# Substitutions in a minibinder against a Clp R domain-containing protein

The target is a Clp R domain-containing protein from Planctomycetota.

Target sequence: MFAARCGPTLAGGATTQARAGTQSERDSMSYPRFDEHSDHIVKKLAQEIAAEYGLDFVGTEHILLAILRHDHGVAAKALRRFGVDERRARETLDDIMKSDLEDTWVFGRLPGSPNYRNVVARAIEEATQLESPEIRPEHLLLALLHERGSTAQRVLAAMGVHMENCRAEVLRFLQHS

Starting binder sequence: SHFLAGFTKEEREAYVREKFREKYEKHGLSEEAAELAFQIFMAKYFGDKEILEKYSLADLEERLEALFEEKKAKDAQ

Structure prediction before any mutation:
């Protein structure tokens, strides 16, 4: 699962400083970087949560649980509006996994399979659309919702959180902060 | 307290594989369909690297869907 590589691709590709680039040049050729919260979520918390499940890989659901465990900023406030916390999301995840296993997946029950590339790449686009100089947890959250059919999107949908209503709450909190 | 918490990799594989085999046999679906369902489940929920290195998830799901359609067509006769 390529999503298991949640490190920022931006840091490696745009910052070969041995090449005499100026600060302005690096900024114009680089993508937004993780803020301190998104960095902690992706590089530490999501991996710790995957390890709690006995996994070597990080899935979209572990990024979601990491956002909830971190419990900070606009992303946490938006999710709280929907009554989503780590415990409930984990229970919902477990229920979805059990249902998929017990579900027959017979005669049209198989979910669609969009091609997802990278939650980080989508988060860059979300940060850009919201005119943010950094990738923040709300951009990670919106990226998870954009990945239709992903495990995180299914957990959020089961809890009543969809791209349209979540984006509205994110925008609302950004205007008041 | 997590789903399959405490299972080794081998225990998870055996448990999930047997669940799909039993279910698919009851519905008259092939062993191939059951193995595809197992592979999709492991890839989707456990990021099984061996499966994802050999196959795309989309290709596995497309093949399984084709087997579902074949079963539906056969049952309609």
């Amino acid at each position: 699962m390529f999503a298991a590589r949640c490190g920022p691709t931006l840091a490696g590709g745009a910052t070969t400083q041995a090449r005499a680039g100026t600060q302005s040049e690096r900024d114009s050729m680089s993508y937004p970087r993780f803020d301190e919260h998104s960095d902690h979520i992706v590089k530490k918390l999501a991996q710790e949560i995957a390890a709690e499940y006995g996994l070597d890989f990080v899935g979209t659901e572990h990024i979601l649980l990491a956002i909830l465990r971190h419990d900070h900023g606009v992303a946490a406030k938006a999710l709280r509006r929907f009554g989503v916390d780590e415990r409930r999301a984990r229970e919902t995840l477990d229920d979805i996994m059990k249902s998929d296993l017990e579900d027959t997946w017979v005669f049209g029950r198989l979910p669609g399979s969009p091609n997802y590339r990278n939650v980080v790449a989508r988060a860059i686009e979300e940060a850009t659309q919201l005119e943010s100089p950094e990738i923040r947890p709300e951009h990670l959250l919106l990226a998870l919702l954009h990945e239709r059919g992903s495990t995180a999107q299914r957990v959020l949908a089961a809890m009543g959180v969809h791209m349209e209503n979540c984006r509205a709450e994110v925008l609302r909190f950004l205007q008041h902060s | 307290s997590h789903f399959l918490a405490g299972f080794t990799k081998e225990e998870r594989e055996a448990y999930v594989r047997e669940k799909f085999r039993e279910k698919y046999e009851k519905h008259g679906l092939s062993e191939e369909a059951a193995e595809l369902a197992f592979q999709i489940f492991m890839a989707k929920y456990f990021g099984d690297k061996e499966i994802l290195e050999k196959y795309s998830l989309a290709d596995l799901e497309e093949r399984l869907e084709a087997l579902f359609e074949e079963k539906k067509a056969k049952d309609a006769q």

All structures and effects of substitutions described here are computed predictions, not measurements.

## Step 1. E61→Q

Consider E61→Q, in binder helix 4. It is predicted to help binding. The glutamate rests against target L110, whereas the glutamine hydrogen-bonds to the backbone of target G108, and binder F41 gains contact with target F107. An amide can donate a hydrogen bond to a backbone carbonyl, as a carboxylate cannot, which may suit this stretch of the target. The variant becomes the parent, the design on which further substitutions are made.

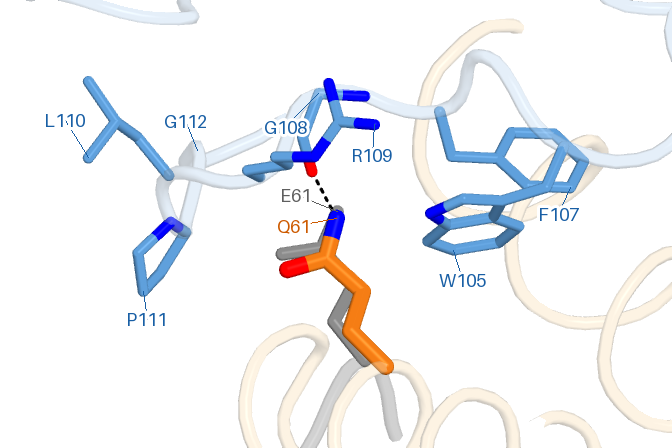
E61→Q, with the old side chain gray, the new one orange, and target residues including F107, G108 and L110 blue. The close-ups each come from a single predicted structure, whose polar contacts are dashed; the text follows the consensus of the predictions, so the two can differ.

## Step 2. Y45→F

The Y45→F substitution, in helix 2, is expected to leave the binder less able to bind the target. Both rings lie against target M97, D100 and T151, but only tyrosine hydrogen-bonds to target D100 and R154. Since the two side chains differ by just a hydroxyl, those bonds probably account for the difference. The parent keeps Y45.

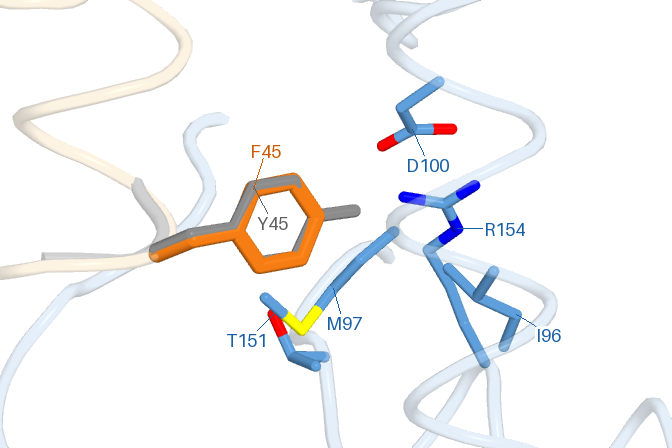
Y45→F beside target M97, D100, T151 and R154.

## Step 3. G47→F

In the presence of G47→F, predicted binding appears essentially unaffected. The glycine, in the loop after binder helix 2, only grazes target F57, while phenylalanine reaches target L55, F57 and G59. Added contact does not always bring an advantage, and the substitution is not carried forward.

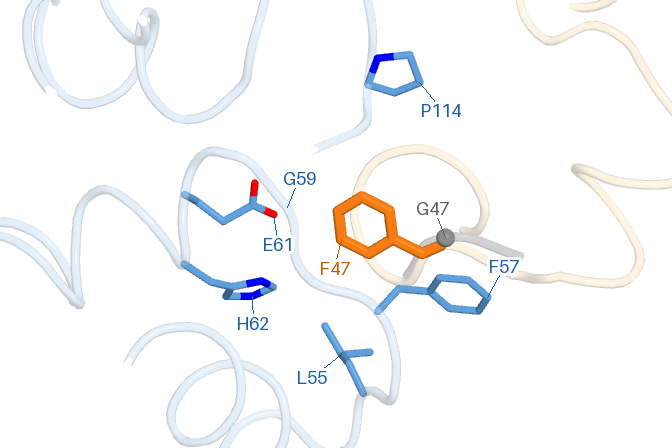
G47→F near target L55, F57 and G59.

## Step 4. V16→Y

Take V16→Y, in binder helix 1. It is predicted to hurt binding severely. Valine makes light contact with target L101. The tyrosine variant cannot be placed reliably on the target, so there are no new contacts to interpret, although the large ring may simply not fit. V16 stays.

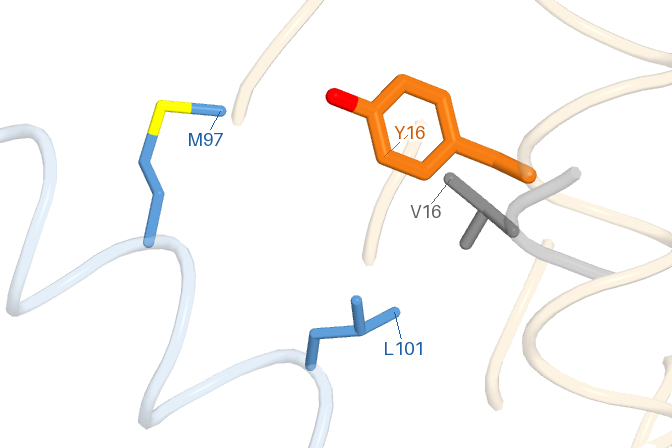
V16→Y with target M97 and L101.

## Step 5. E22→K/K23→L

The E22→K/K23→L variant, altered twice in helix 1, is expected to be better able to bind the target. Neither residue at position 22 contacts the target consistently. At position 23, leucine gives up the lysine's hydrogen bond to the backbone of target L101 but still lies against target E102 and T104.

Leucine may provide that packing with a less flexible side chain, or the charge reversal at position 22 may act indirectly. Because the substitutions arrive together, neither can be credited alone. Both enter the parent.

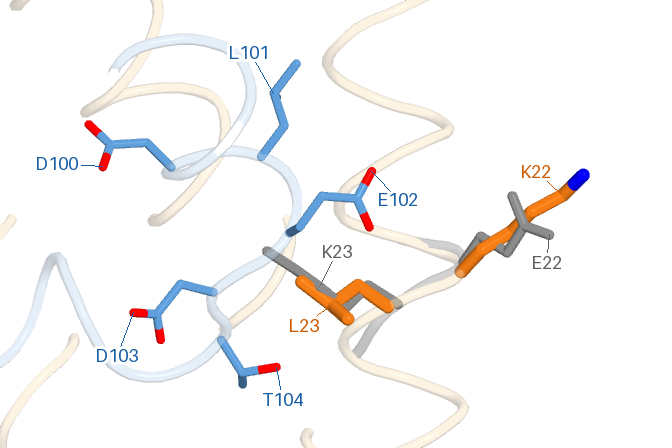
E22→K/K23→L alongside target L101, E102 and T104.

## Step 6. L57→S

With L57→S in binder helix 4, modelled binding appears diminished. Leucine sits against S113 in a target loop, whereas the short serine only brushes target P111. Elsewhere, binder F68 gains contact with target T104 and F107, but binder L29 loses target W105, and binder I40 and F41 lose target F107. Leucine may therefore help seat this whole segment of the target. The parent retains L57.

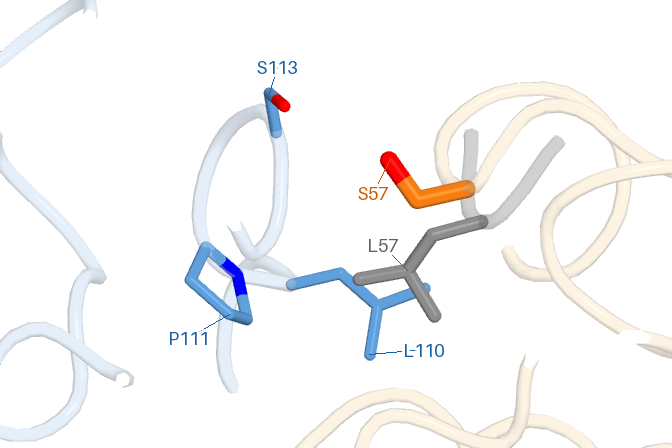
L57→S near target L110, P111 and S113.

## Step 7. F20→H

Now consider F20→H, in binder helix 1. It is predicted to hurt binding. Phenylalanine presses against target L101 and F107, while histidine makes only glancing contact with target D100 and L101. Binder I40 and F41 also part from target F107, and binder F68 from target G108. A smaller, more polar ring seems a poor match for this hydrophobic cluster, and F20 stays.

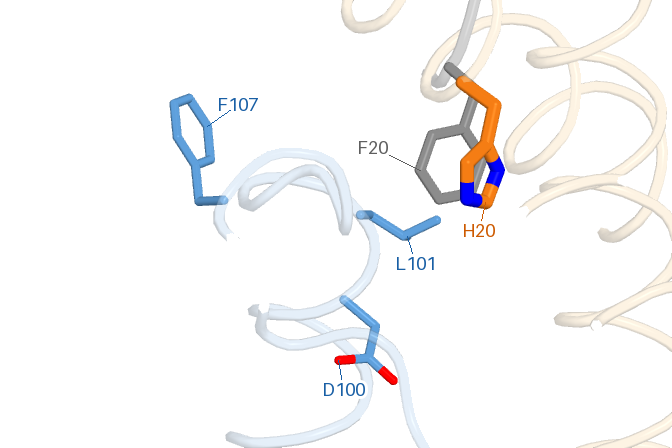
F20→H with target D100, L101 and F107.

## Step 8. F20→V

The F20→V variant is expected to be far less able to bind the target. Valine scarcely reaches target L101 and, unlike phenylalanine, misses target F107. Contacts from binder V16 to target L101 and from binder L29 to target W105 disappear as well. Together with the histidine result, this suggests that the position needs both size and nonpolar character. The parent is unchanged.

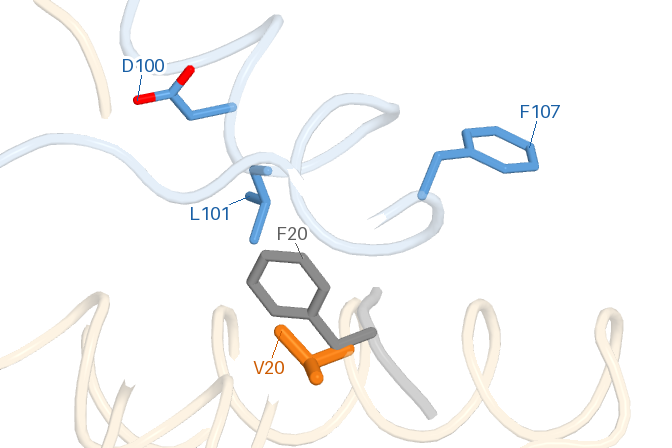
F20→V with target D100, L101 and F107.

## Step 9. Q61→L

In the presence of Q61→L, computed binding appears weaker. In the current parent, this helix 4 glutamine hydrogen-bonds to the backbone of target L110 and G112. Leucine instead leans on target F107 and G108. Binder L29 and F68 both gain contact with target T104, while losing target W105 and G108, respectively. Nonpolar packing apparently does not repay the lost hydrogen bonds, so Q61 is retained.

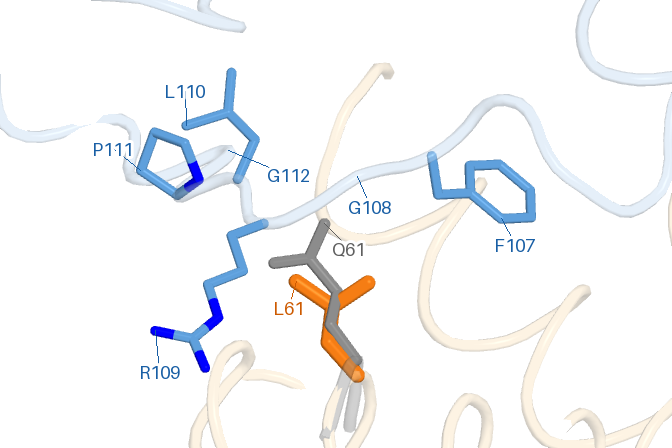
Q61→L beside target F107, G108, L110 and G112.

## Step 10. L23→T

Turn to L23→T, in binder helix 1. It is predicted to hurt binding. Leucine rests on target E102 and T104, whereas threonine merely skims target residues L101 to T104. The neighboring binder Y24 also loses its hydrogen bond to the backbone of target T104. Threonine is shorter and less suited to a helix than leucine or the original lysine, and either property could matter. L23 stays.

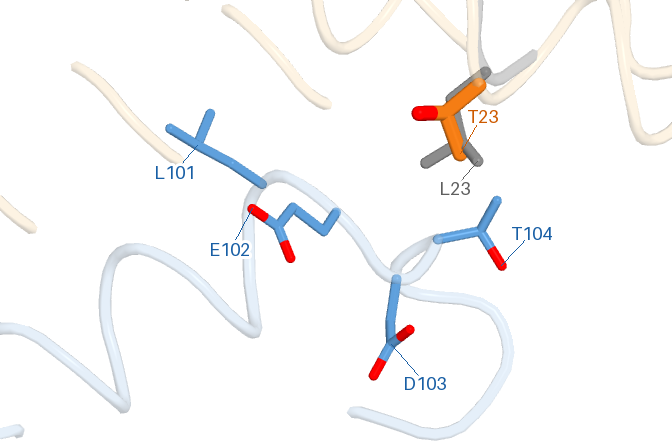
L23→T along target L101, E102, D103 and T104.

## Step 11. E65→M

The E65→M substitution, in helix 4, is expected to leave the binder better able to bind the target. Glutamate hardly reaches target G108, but methionine settles against it. Glycine leaves its backbone accessible, and a long, flexible, uncharged side chain may cover that surface well. This variant becomes the parent.

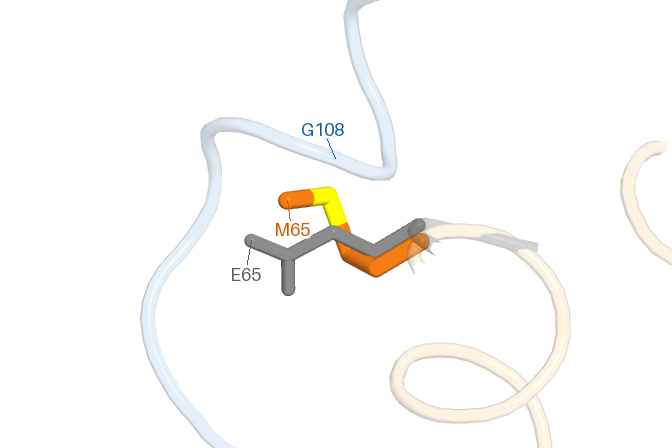
E65→M next to target G108.

## Step 12. F3→K

With F3→K in the binder's N-terminal loop, predicted binding appears greatly diminished. Phenylalanine lies along a target helix, touching D94, M97, K98 and L101, and its backbone hydrogen-bonds to target D94. The lysine variant yields no dependable arrangement of the complex. Loss of an aromatic anchor is a plausible cause, though no new contacts are available to support it. The parent keeps F3.

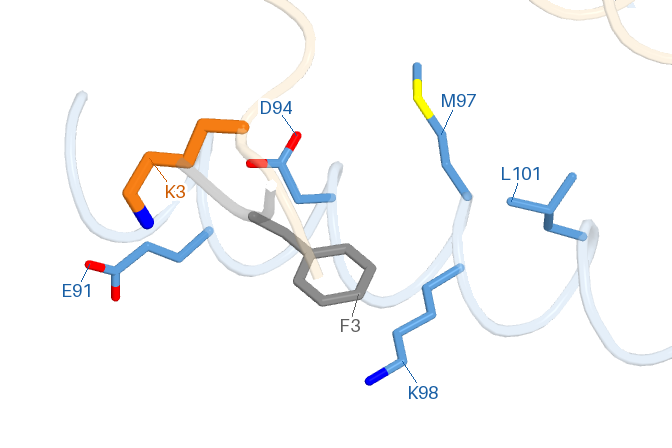
F3→K with target D94, M97, K98 and L101.

## Step 13. M65→L

Consider M65→L, in binder helix 4. It is predicted to hurt binding substantially. Methionine's packing against target G108 dwindles to a light touch, and binder Q61 loses the hydrogen bond it makes in this parent to the backbone of target F107. Since neither glutamate nor leucine matches methionine, the site probably favors a nonpolar side chain that is also long and unbranched. M65 is retained.

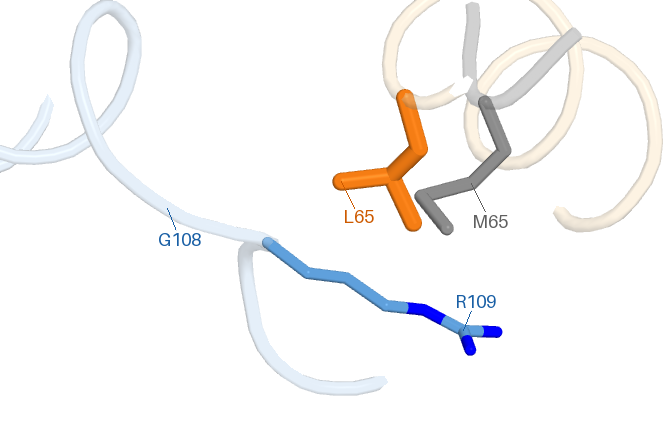
M65→L near target G108 and R109.

## Step 14. G47→L

The G47→L variant is expected to be much less able to bind the target. Where the loop glycine only grazes target F57, leucine contacts target F57 and V58. Binder K49 also meets target F57, but binder F46 loses target M97. Bulk alone cannot be the explanation, because phenylalanine is tolerated here in an earlier parent. Leucine's particular shape may shift the loop and displace F46. The parent keeps G47.

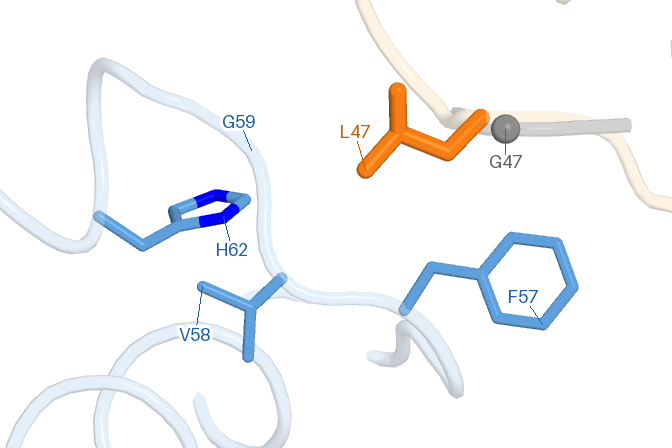
G47→L beside target F57, V58 and G59.

## Step 15. S1→N

In the presence of S1→N, at the binder's N-terminus, modelled binding appears reduced. Serine and asparagine both make only marginal contact with target D94, so the contacts do not explain the result. S1 stays.

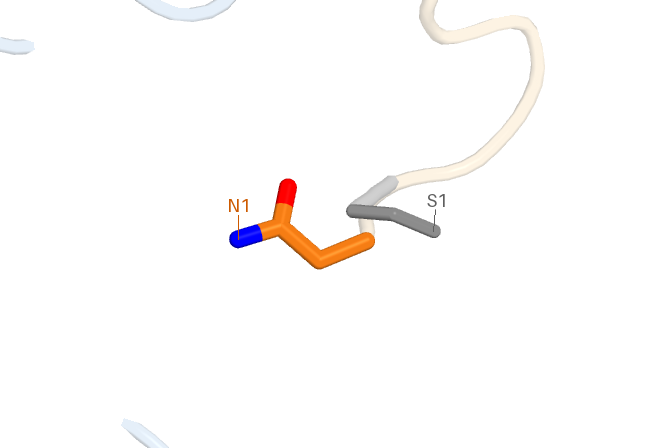
S1→N, with no target residue close enough to be drawn.

## What the target wants from a binder

The best design is the variant from step 11, carrying E22→K/K23→L/E61→Q/E65→M. Its interface is modelled with confidence, and its predicted binding is far better than that of the starting binder.

Final binder sequence: SHFLAGFTKEEREAYVREKFRKLYEKHGLSEEAAELAFQIFMAKYFGDKEILEKYSLADLQERLMALFEEKKAKDAQ

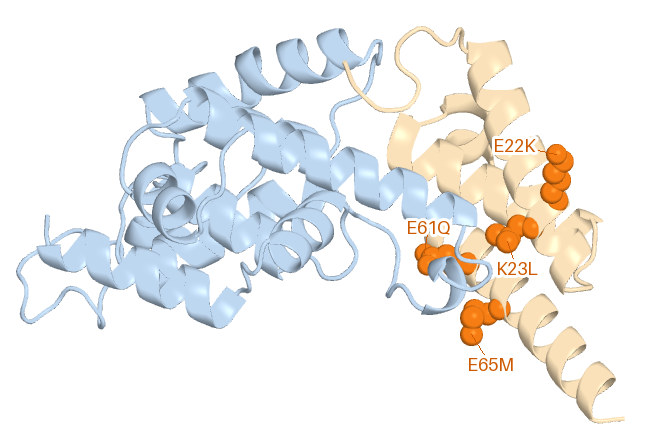
The final complex, with the target pale blue, the binder pale orange, and side chains that differ from the start as orange spheres.

The predictions favor hydrophobic cover for target M97, L101 and F107. Binder F3 and F20 supply aromatic rings whose replacement is costly, and F41 and F46 join them in the model, although neither is tested by substitution. Nearby, binder position 45 does better with tyrosine, whose hydroxyl reaches target D100 and R154.

Along the target segment from E102 to S113, the predictions favor a specific side chain at each binder position: leucine at 23 and 57 for packing, glutamine at 61 for hydrogen bonds to the target backbone, and methionine at 65 to reach target G108.

They disfavor short polar residues at binder positions 23 and 57, histidine or valine at 20, lysine at 3, tyrosine in place of the compact V16 and, for no evident reason, asparagine at 1. Nor do they reward hydrophobicity for its own sake: leucine does worse than the parent's residue at 47, 61 and 65, and in each case a contact elsewhere in the interface is lost.